User: What chemical problem does this site on a bacterial cupin pose for a nanobody?

Advisor: The site is mostly β-strand, mixing exposed backbone, small hydroxyl groups, hydrophobic side chains and acidic ones. A binder has to cover the greasy parts while giving partners to the polar groups it takes out of water. All structures and outcomes here are a model's predictions, plausible but not confirmed by measurement.

User: Here is the target: MDATSTIFEDNDRVRVTEWRFEPGEETGWHRHELDYTVVPISTGTLTIVDRSGTETLNHMSDGIPYFRYAGAEHNVINRSDSELAFIEIEII

And the starting nanobody: QVQLAETGGGLVQPGGARTLSCAASESDLRYYKVGWYRQAPGKPRELVAEISPLGRTTYGDSLKGRFTISRDNAANTVNLQMNNLAPEDTALYYCNARIYRNREGYDYWGQGTQVTVSS

Computed backbone of the complex, before any changes:
């Protein structure tokens, strides 16, 4: 089941996307081509699966942002029992 | 499936003002880029104003200053305030809602509301 992505802004400076995950939903495999900041709008833990199949946990706290450089290639999965959501701001 | 309803059209005197409202049922407009377009007889449809989910606005040429688009998320409406209306503003005004969701673009139109500025 695919998570819901909605683009709020896409211009020559930034791309702003909301991601929402019902329990069991996932982004699907993707590579980040741009640097990005994530602003969680819920609190909870997402499972990150990398190219080797290694799983790590990414705990989000509502309103506490974090930054990542381009290059990550993974799938992001909500294995919790609650809806999780964040805003992703990609820098062009 | 987004159903858009335009209200606020009608006959207006030159120099007058009017507010158009675009409302949606069963869809939350805060996720949409919403725009007002207009079409006069024999002319192509043209952008009047649009507002993004983040509140960024764009106006058709020469319309900024007279026309103001705004979003009211609590009412689930997008409104177009039109001031200092002139006969050349006579047109059918359409609401458009556009979303890019799950890697796909979707585009919805209302039926339009007529604004007629008497000469």
């Amino acid at each position: 089941m695919d998570a819901t992505s909605t683009i709020f802004e896409d211009n020559d400076r930034v791309r702003v996307t909301e991601w929402r995950f019902e329990p069991g939903e996932e982004t699907g495999w993707h590579r980040h081509e741009l640097d990005y900041t994530v602003v969680p709008i819920s609190t909870g833990t997402l499972t990150i699966v990398d190219r080797s199949g290694t799983e790590t946990l990414n705990h989000m706290s509502d309103g506490i942002p974090y930054f990542r450089y381009a290059g990550a290639e993974h799938n992001v999965i909500n294995r919790s029992d609650s809806e999780l959501a964040f805003i992703e701001i990609e820098i062009i | 499936q987004v159903q858009l309803a335009e209200t606020g059209g009608g006959l207006v005197q030159p120099g007058g003002a009017r507010t158009l409202s675009c409302a949606a049922s069963e869809s939350d407009l805060r996720y949409y880029k919403v725009g007002w377009y207009r079409q006069a007889p024999g002319k192509p449809r043209e952008l009047v104003a649009e507002i993004s989910p983040l509140g960024r606005t764009t106006y058709g040429d020469s319309l900024k200053g007279r026309f103001t688009i705004s979003r009211d998320n609590a009412a689930n409406t997008v409104n177009l305030q039109m001031n200092n209306l002139a006969p050349e503003d006579t047109a059918l005004y359409y609401c458009n809602a556009r979303i890019y969701r799950n890697r796909e673009g979707y585009d919805y139109w209302g039926q339009g509301t007529q604004v007629t500025v008497s000469s």

How do they meet?

Advisor: Numbering runs sequentially along each chain, with no antibody scheme. Residues mentioned up to 20 are the target's, and those from 30 onward are the binder's. CDR3 runs alongside the target's T4 to I7, CDR2 lies over F8, E9 and V16, and CDR1 reaches T6, F8 and E18.

User: The first trial is L54T+I99L+Y100G. L54 in CDR2 covers the target's F8, E9 and V16. In CDR3, I99 touches T6, and Y100 lies against I7 and pairs with its backbone. What happens?

Advisor: The modelled interaction gets much weaker, with no reliable pose. Threonine offers less hydrophobic surface, and glycine removes a side chain and loosens the loop, but the edits can't be judged separately.

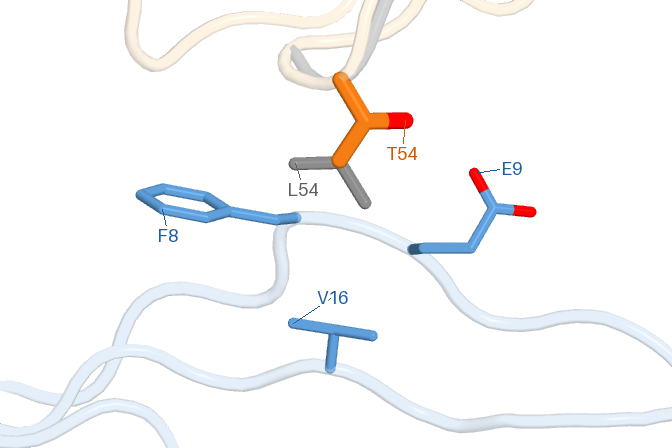
L54T is overlaid on the earlier pose near F8, E9 and V16, with the old side chain gray, the new one orange and target residues blue. The close-ups each come from a single predicted structure, whose polar contacts are dashed; some don't hold up in repeat predictions, and the text doesn't count them.

User: Next is P53V+Y100N+N102M. P53 rests on the target's F8, Y100 on I7, and N102 hydrogen-bonds to S5 through both backbone and side chain.

Advisor: Predicted binding is far weaker, and the model can't place the binder with confidence. Losing proline's rigidity, tyrosine's surface or the amide at 102 could each contribute.

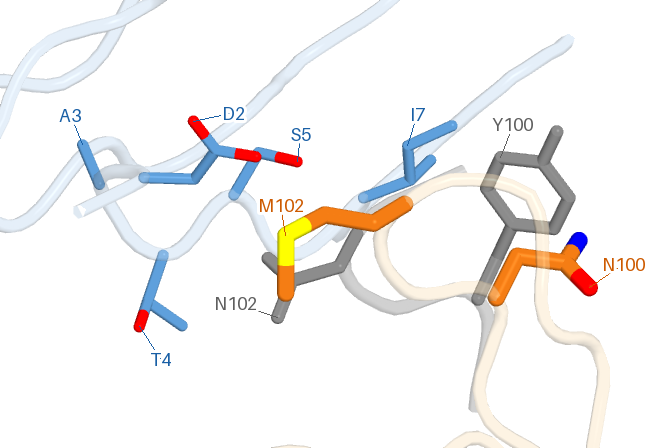
N102M and Y100N are overlaid on the earlier pose beside T4, S5 and I7.

User: What about N102S alone, at that same contact with S5?

Advisor: This one edit greatly weakens the modelled interaction and leaves no dependable pose. Serine can hydrogen-bond, but it is shorter than asparagine and probably can't reproduce the amide's bond to the target's backbone.

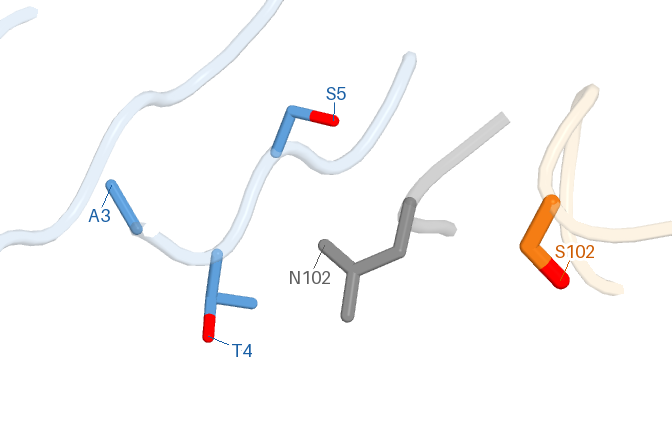
N102S is overlaid on the earlier pose near A3, T4 and S5.

User: And Y31H+S52W+L54W? Y31 in CDR1 contacts the target's T6, F8 and E18, S52 only grazes F8 and E9, and L54 covers F8, E9 and V16.

Advisor: The computed interaction gets much weaker, without a settled pose. Two tryptophans may overcrowd CDR2, though the histidine could also be responsible.

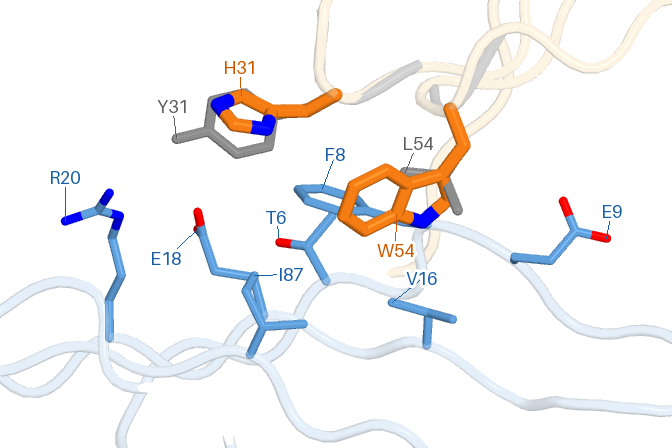
L54W and Y31H are overlaid on the earlier pose among F8, E9, V16 and E18.

User: How does L54F fare by itself, over F8, E9 and V16?

Advisor: Far weaker binding is predicted, and no convincing pose emerges. Phenylalanine is hydrophobic like leucine, so the likely problem is shape: a broad, rigid ring may not fit where a branched chain does.

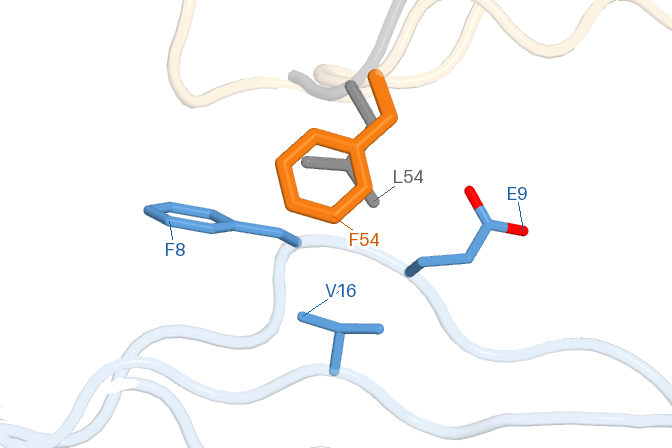
L54F is shown with the target's F8, E9 and V16.

User: Then Y100R, where tyrosine lies against the target's I7 and pairs with its backbone?

Advisor: The modelled interaction gets stronger, making this the best design so far. R100 keeps both kinds of contact with I7 and adds a salt bridge to D10. Its long, flexible chain probably suits I7, and the charged tip may help too.

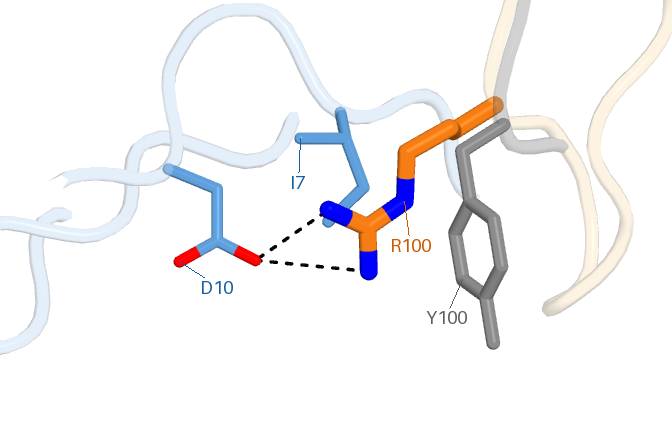
Y100R is shown beside the target's I7 and D10.

User: With R100 carried forward, what does P53Y do to the proline's contact with F8?

Advisor: It makes the predicted interaction much weaker, and the pose becomes uncertain. Proline probably holds CDR2 in shape while presenting a compact surface to F8, and tyrosine would do neither.

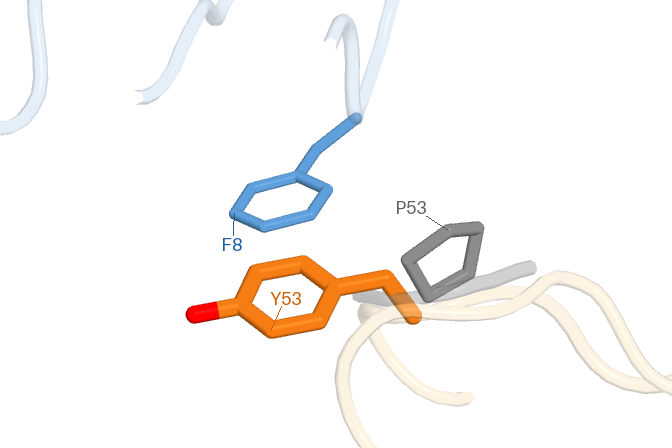
P53Y is shown next to the target's F8.

User: Consider S52T+L54I+R101Q. S52 skims the target's E9, L54 covers F8, E9 and V16, and R101 touches T4 and hydrogen-bonds to T6.

Advisor: Together they strengthen the modelled interaction, and all three enter the best design so far. T52 now sits against E9 and hydrogen-bonds to it, and the binder's R56 also settles against E9. I54 keeps F8 and E9 but loses V16, while Q101 preserves the contacts with T4 and T6. A better fit around E9 is a plausible reason, though no edit is isolated.

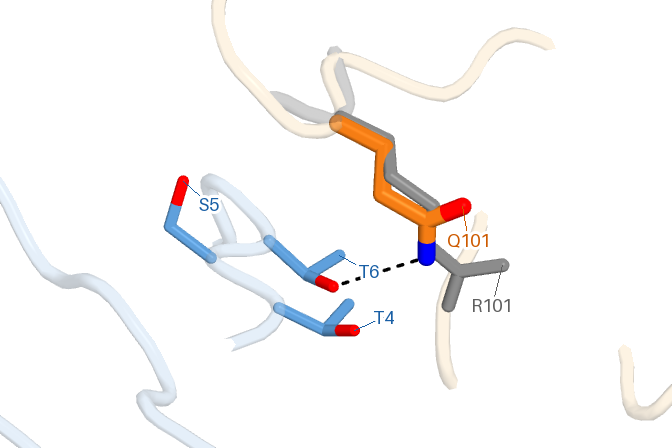
R101Q is shown with the target's T4, S5 and T6.

User: In that design Y31 touches just the target's F8. What happens with Y31L?

Advisor: Computed binding gets far weaker, with no trustworthy pose. Leucine can generally sit against an aromatic ring, so the contacts don't explain the size of the loss.

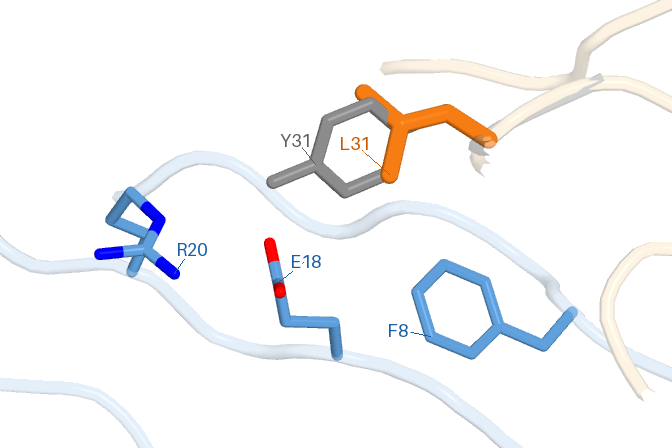
Y31L is overlaid on the earlier pose near F8, E18 and R20.

User: And Y31W+P53L+N102Y? Y31 and P53 both meet the target's F8, and N102 bonds to S5.

Advisor: The model predicts a much weaker interaction and finds no firm placement. Every edit adds bulk, and both the proline and the amide disappear, so several causes are possible.

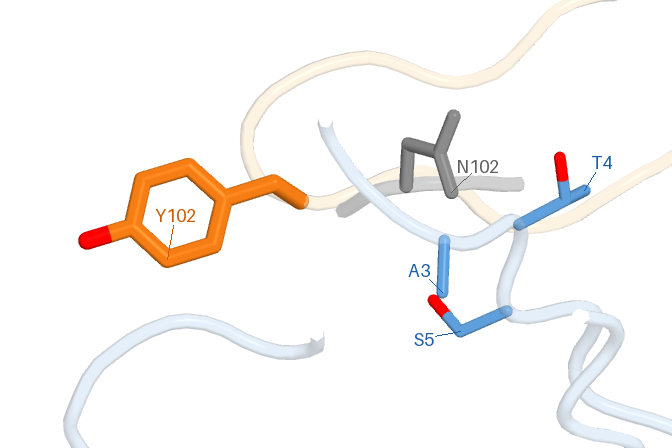
N102Y is overlaid on the earlier pose beside A3, T4 and S5.

User: Next comes Y31R+R56S+R100G. Y31 touches the target's F8, R56 forms a salt bridge with E9, and R100 contacts I7 and D10.

Advisor: Again the modelled interaction weakens sharply and the pose is unresolved. The edits remove two salt bridges, put a charge beside F8 and may slacken CDR3. Which matters most is unclear.

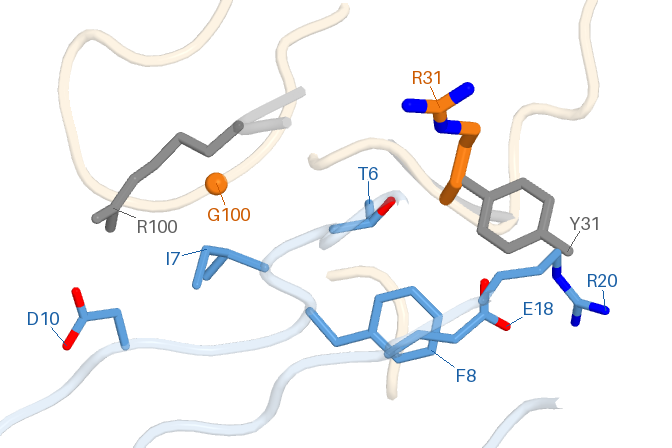
Y31R and R100G are overlaid on the earlier pose around I7, F8, D10 and E18.

User: What about R100M, given arginine's contact with I7 and salt bridge to D10?

Advisor: The predicted interaction stays about the same, so the best design so far keeps R100. Methionine loses the salt bridge but still lies against I7 and pairs with its backbone, while I54 regains V16. This suggests that a long, flexible chain along I7 matters more than the charge.

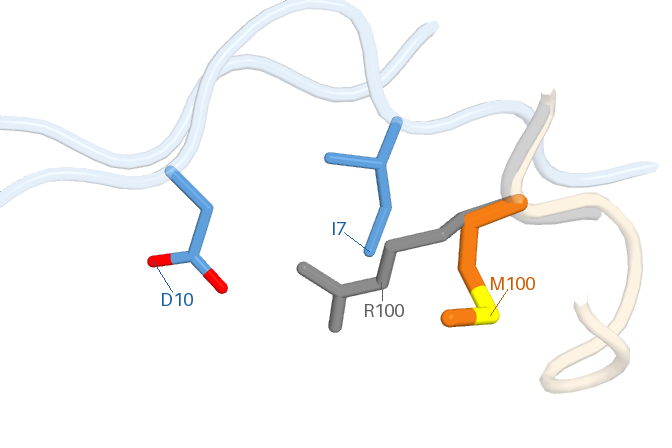
R100M is shown beside the target's I7 and D10.

User: How about Q101H? Glutamine touches the target's T4 and hydrogen-bonds to T6.

Advisor: The result is a far weaker modelled interaction, lacking a reliable pose. Arginine and glutamine both reach T6 with flexible chains, which histidine's shorter, stiffer side chain probably can't imitate.

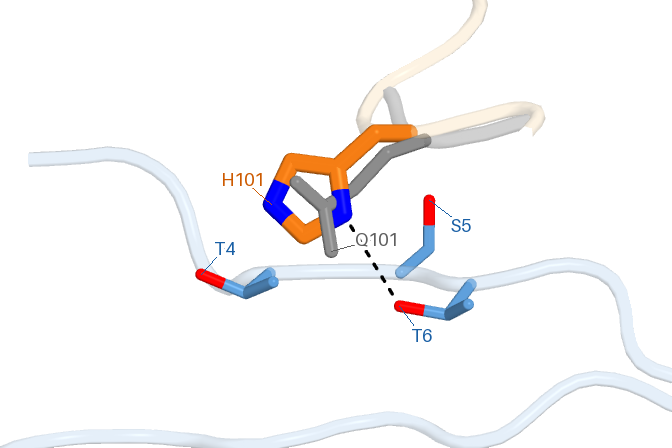
Q101H is shown with the target's T4, S5 and T6.

User: Take I54L+R56K+R100I. I54 touches the target's F8 and E9, R56 is salt-bridged to E9, and R100 contacts I7 and D10.

Advisor: Predicted binding gets much weaker, and the binder shifts position. L54 still meets F8 and E9, and I100 holds I7 but not D10. K56 makes no lasting contact, and T52 loses E9 as well. Losing those polar bonds to E9 may explain the drop, but no single edit can be blamed.

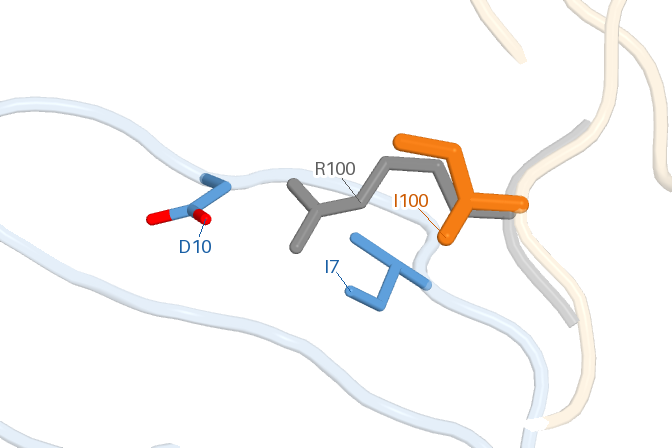
R100I is shown beside the target's I7 and D10.

User: And Y31L+R56S+G105E? Y31 touches the target's F8, R56 is salt-bridged to E9, and G105 in CDR3 has no stable contact.

Advisor: The modelled interaction gets stronger, and the best design so far takes all three edits. L31 touches F8, S56 hydrogen-bonds to E9, and E105 makes no lasting contact. The binder's R30 gains a salt bridge with E18, and I54 reaches V16. Since Y31L alone greatly weakened predicted binding, its effect evidently depends on the accompanying edits. Smaller side chains at both 31 and 56 may let the binder settle differently, or E105 may act indirectly.

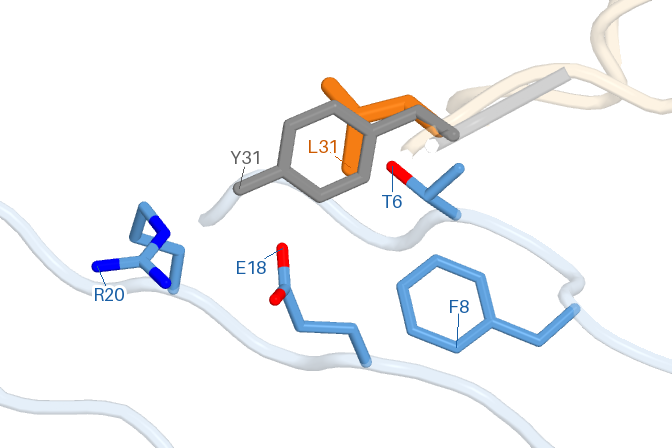
Y31L is shown among the target's T6, F8, E18 and R20.

User: From there, what about P53F+S56R+N102H? P53 rests on the target's F8, S56 bonds to E9, and N102 bonds to S5 and now touches T4.

Advisor: The computed interaction becomes far weaker, with no clear pose. Arginine worked at 56 in earlier designs, so suspicion falls more on the rings at 53 and 102, although context could matter here too.

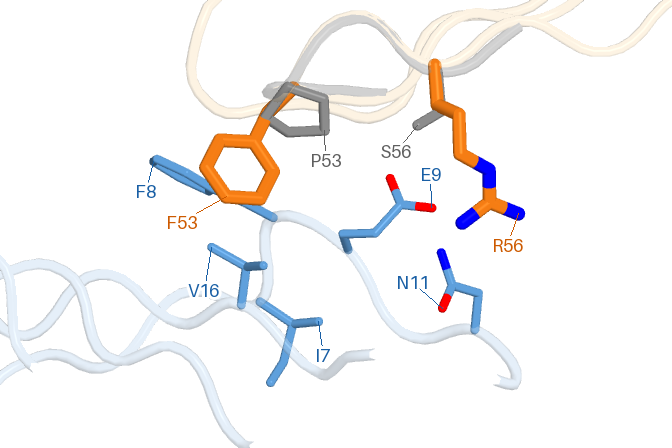
S56R and P53F are overlaid on the earlier pose near F8, E9 and V16.

User: And N102L alone, against T4 and S5?

Advisor: A large weakening is predicted, and the binder has no dependable placement. Leucine is close to asparagine in size, but its side chain can't hydrogen-bond. Together with the serine result, this suggests the position needs both reach and polarity.

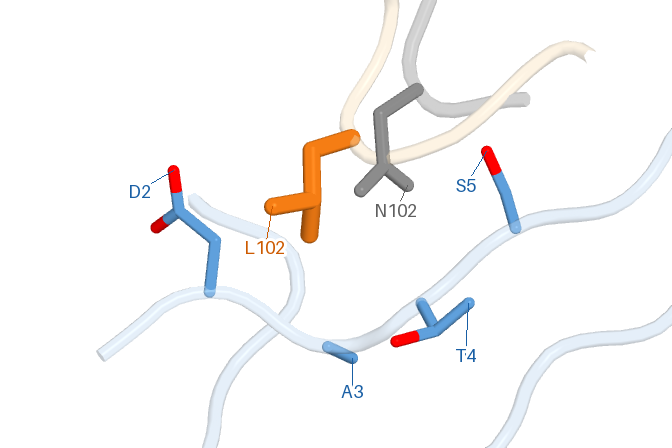
N102L is shown near the target's A3, T4 and S5.

User: What does S56N+I99Y+N102D do? S56 bonds to the target's E9, I99 touches T6, and N102 meets T4 and S5.

Advisor: It leaves the modelled interaction much weaker and the pose undetermined. Aspartate has asparagine's shape but can't donate a hydrogen bond to a backbone carbonyl. Tyrosine may also crowd T6, and the three effects can't be separated.

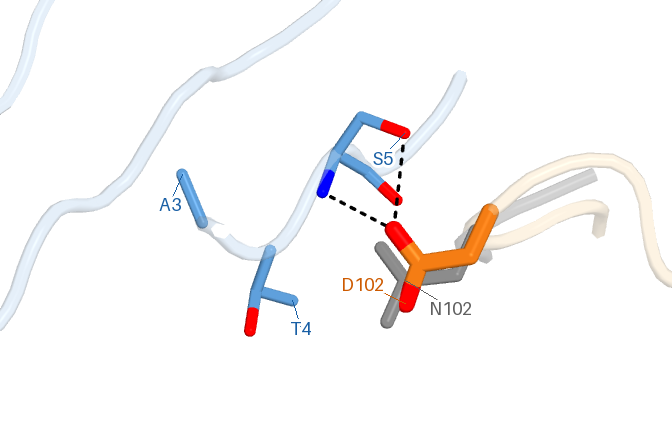
N102D is overlaid on the earlier pose beside A3, T4 and S5.

User: What about T52D, where threonine sits against the target's E9 and hydrogen-bonds to it?

Advisor: Predicted binding weakens greatly, and no credible pose remains. Aspartate replaces a hydroxyl donor with a negative charge next to a glutamate, so repulsion is the likely cause.

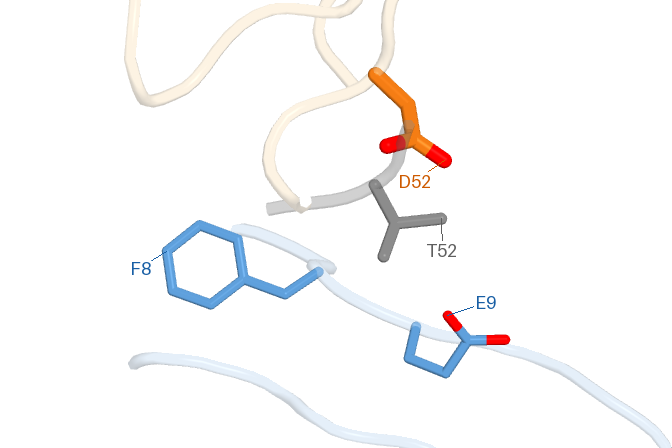
T52D is shown with the target's F8 and E9.

User: Which design comes out best overall?

Advisor: The one carrying Y31L+S52T+L54I+R56S+Y100R+R101Q+G105E. Its modelled interaction is far stronger than the starting design's, and its interface is predicted with confidence.

Its sequence is: QVQLAETGGGLVQPGGARTLSCAASESDLRLYKVGWYRQAPGKPRELVAEITPIGSTTYGDSLKGRFTISRDNAANTVNLQMNNLAPEDTALYYCNARIRQNREEYDYWGQGTQVTVSS

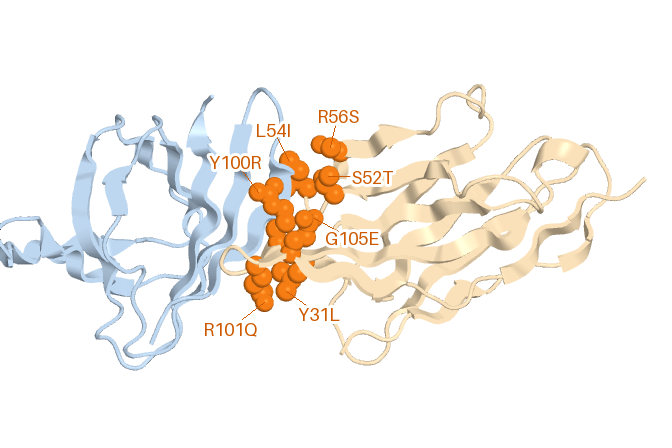
The final complex has the target in pale blue and the binder in pale orange, with side chains that differ from the start as orange spheres.

User: So what does this target want from a binder?

Advisor: The predictions favor a CDR3 that pairs with the target's backbone at S5 and I7. That means asparagine at 102, a flexible hydrogen-bonding chain such as glutamine at 101 for T6, and a long chain at 100 along I7, where arginine and methionine do about equally well. I99 stays against T6, though it is never changed alone.

Around the target's F8 and V16, they favor proline at 53 and a branched aliphatic residue at 54. E9 suits hydrogen-bond donors: threonine at 52, and serine or arginine at 56, depending on context. Leucine at 31 succeeds only alongside S56 and E105, a combination that also brings R30 into a salt bridge with E18.

The predictions argue against aromatic rings at 53, 54 or 101, a negative charge at 52, and replacing N102, even with a residue of similar size or polarity.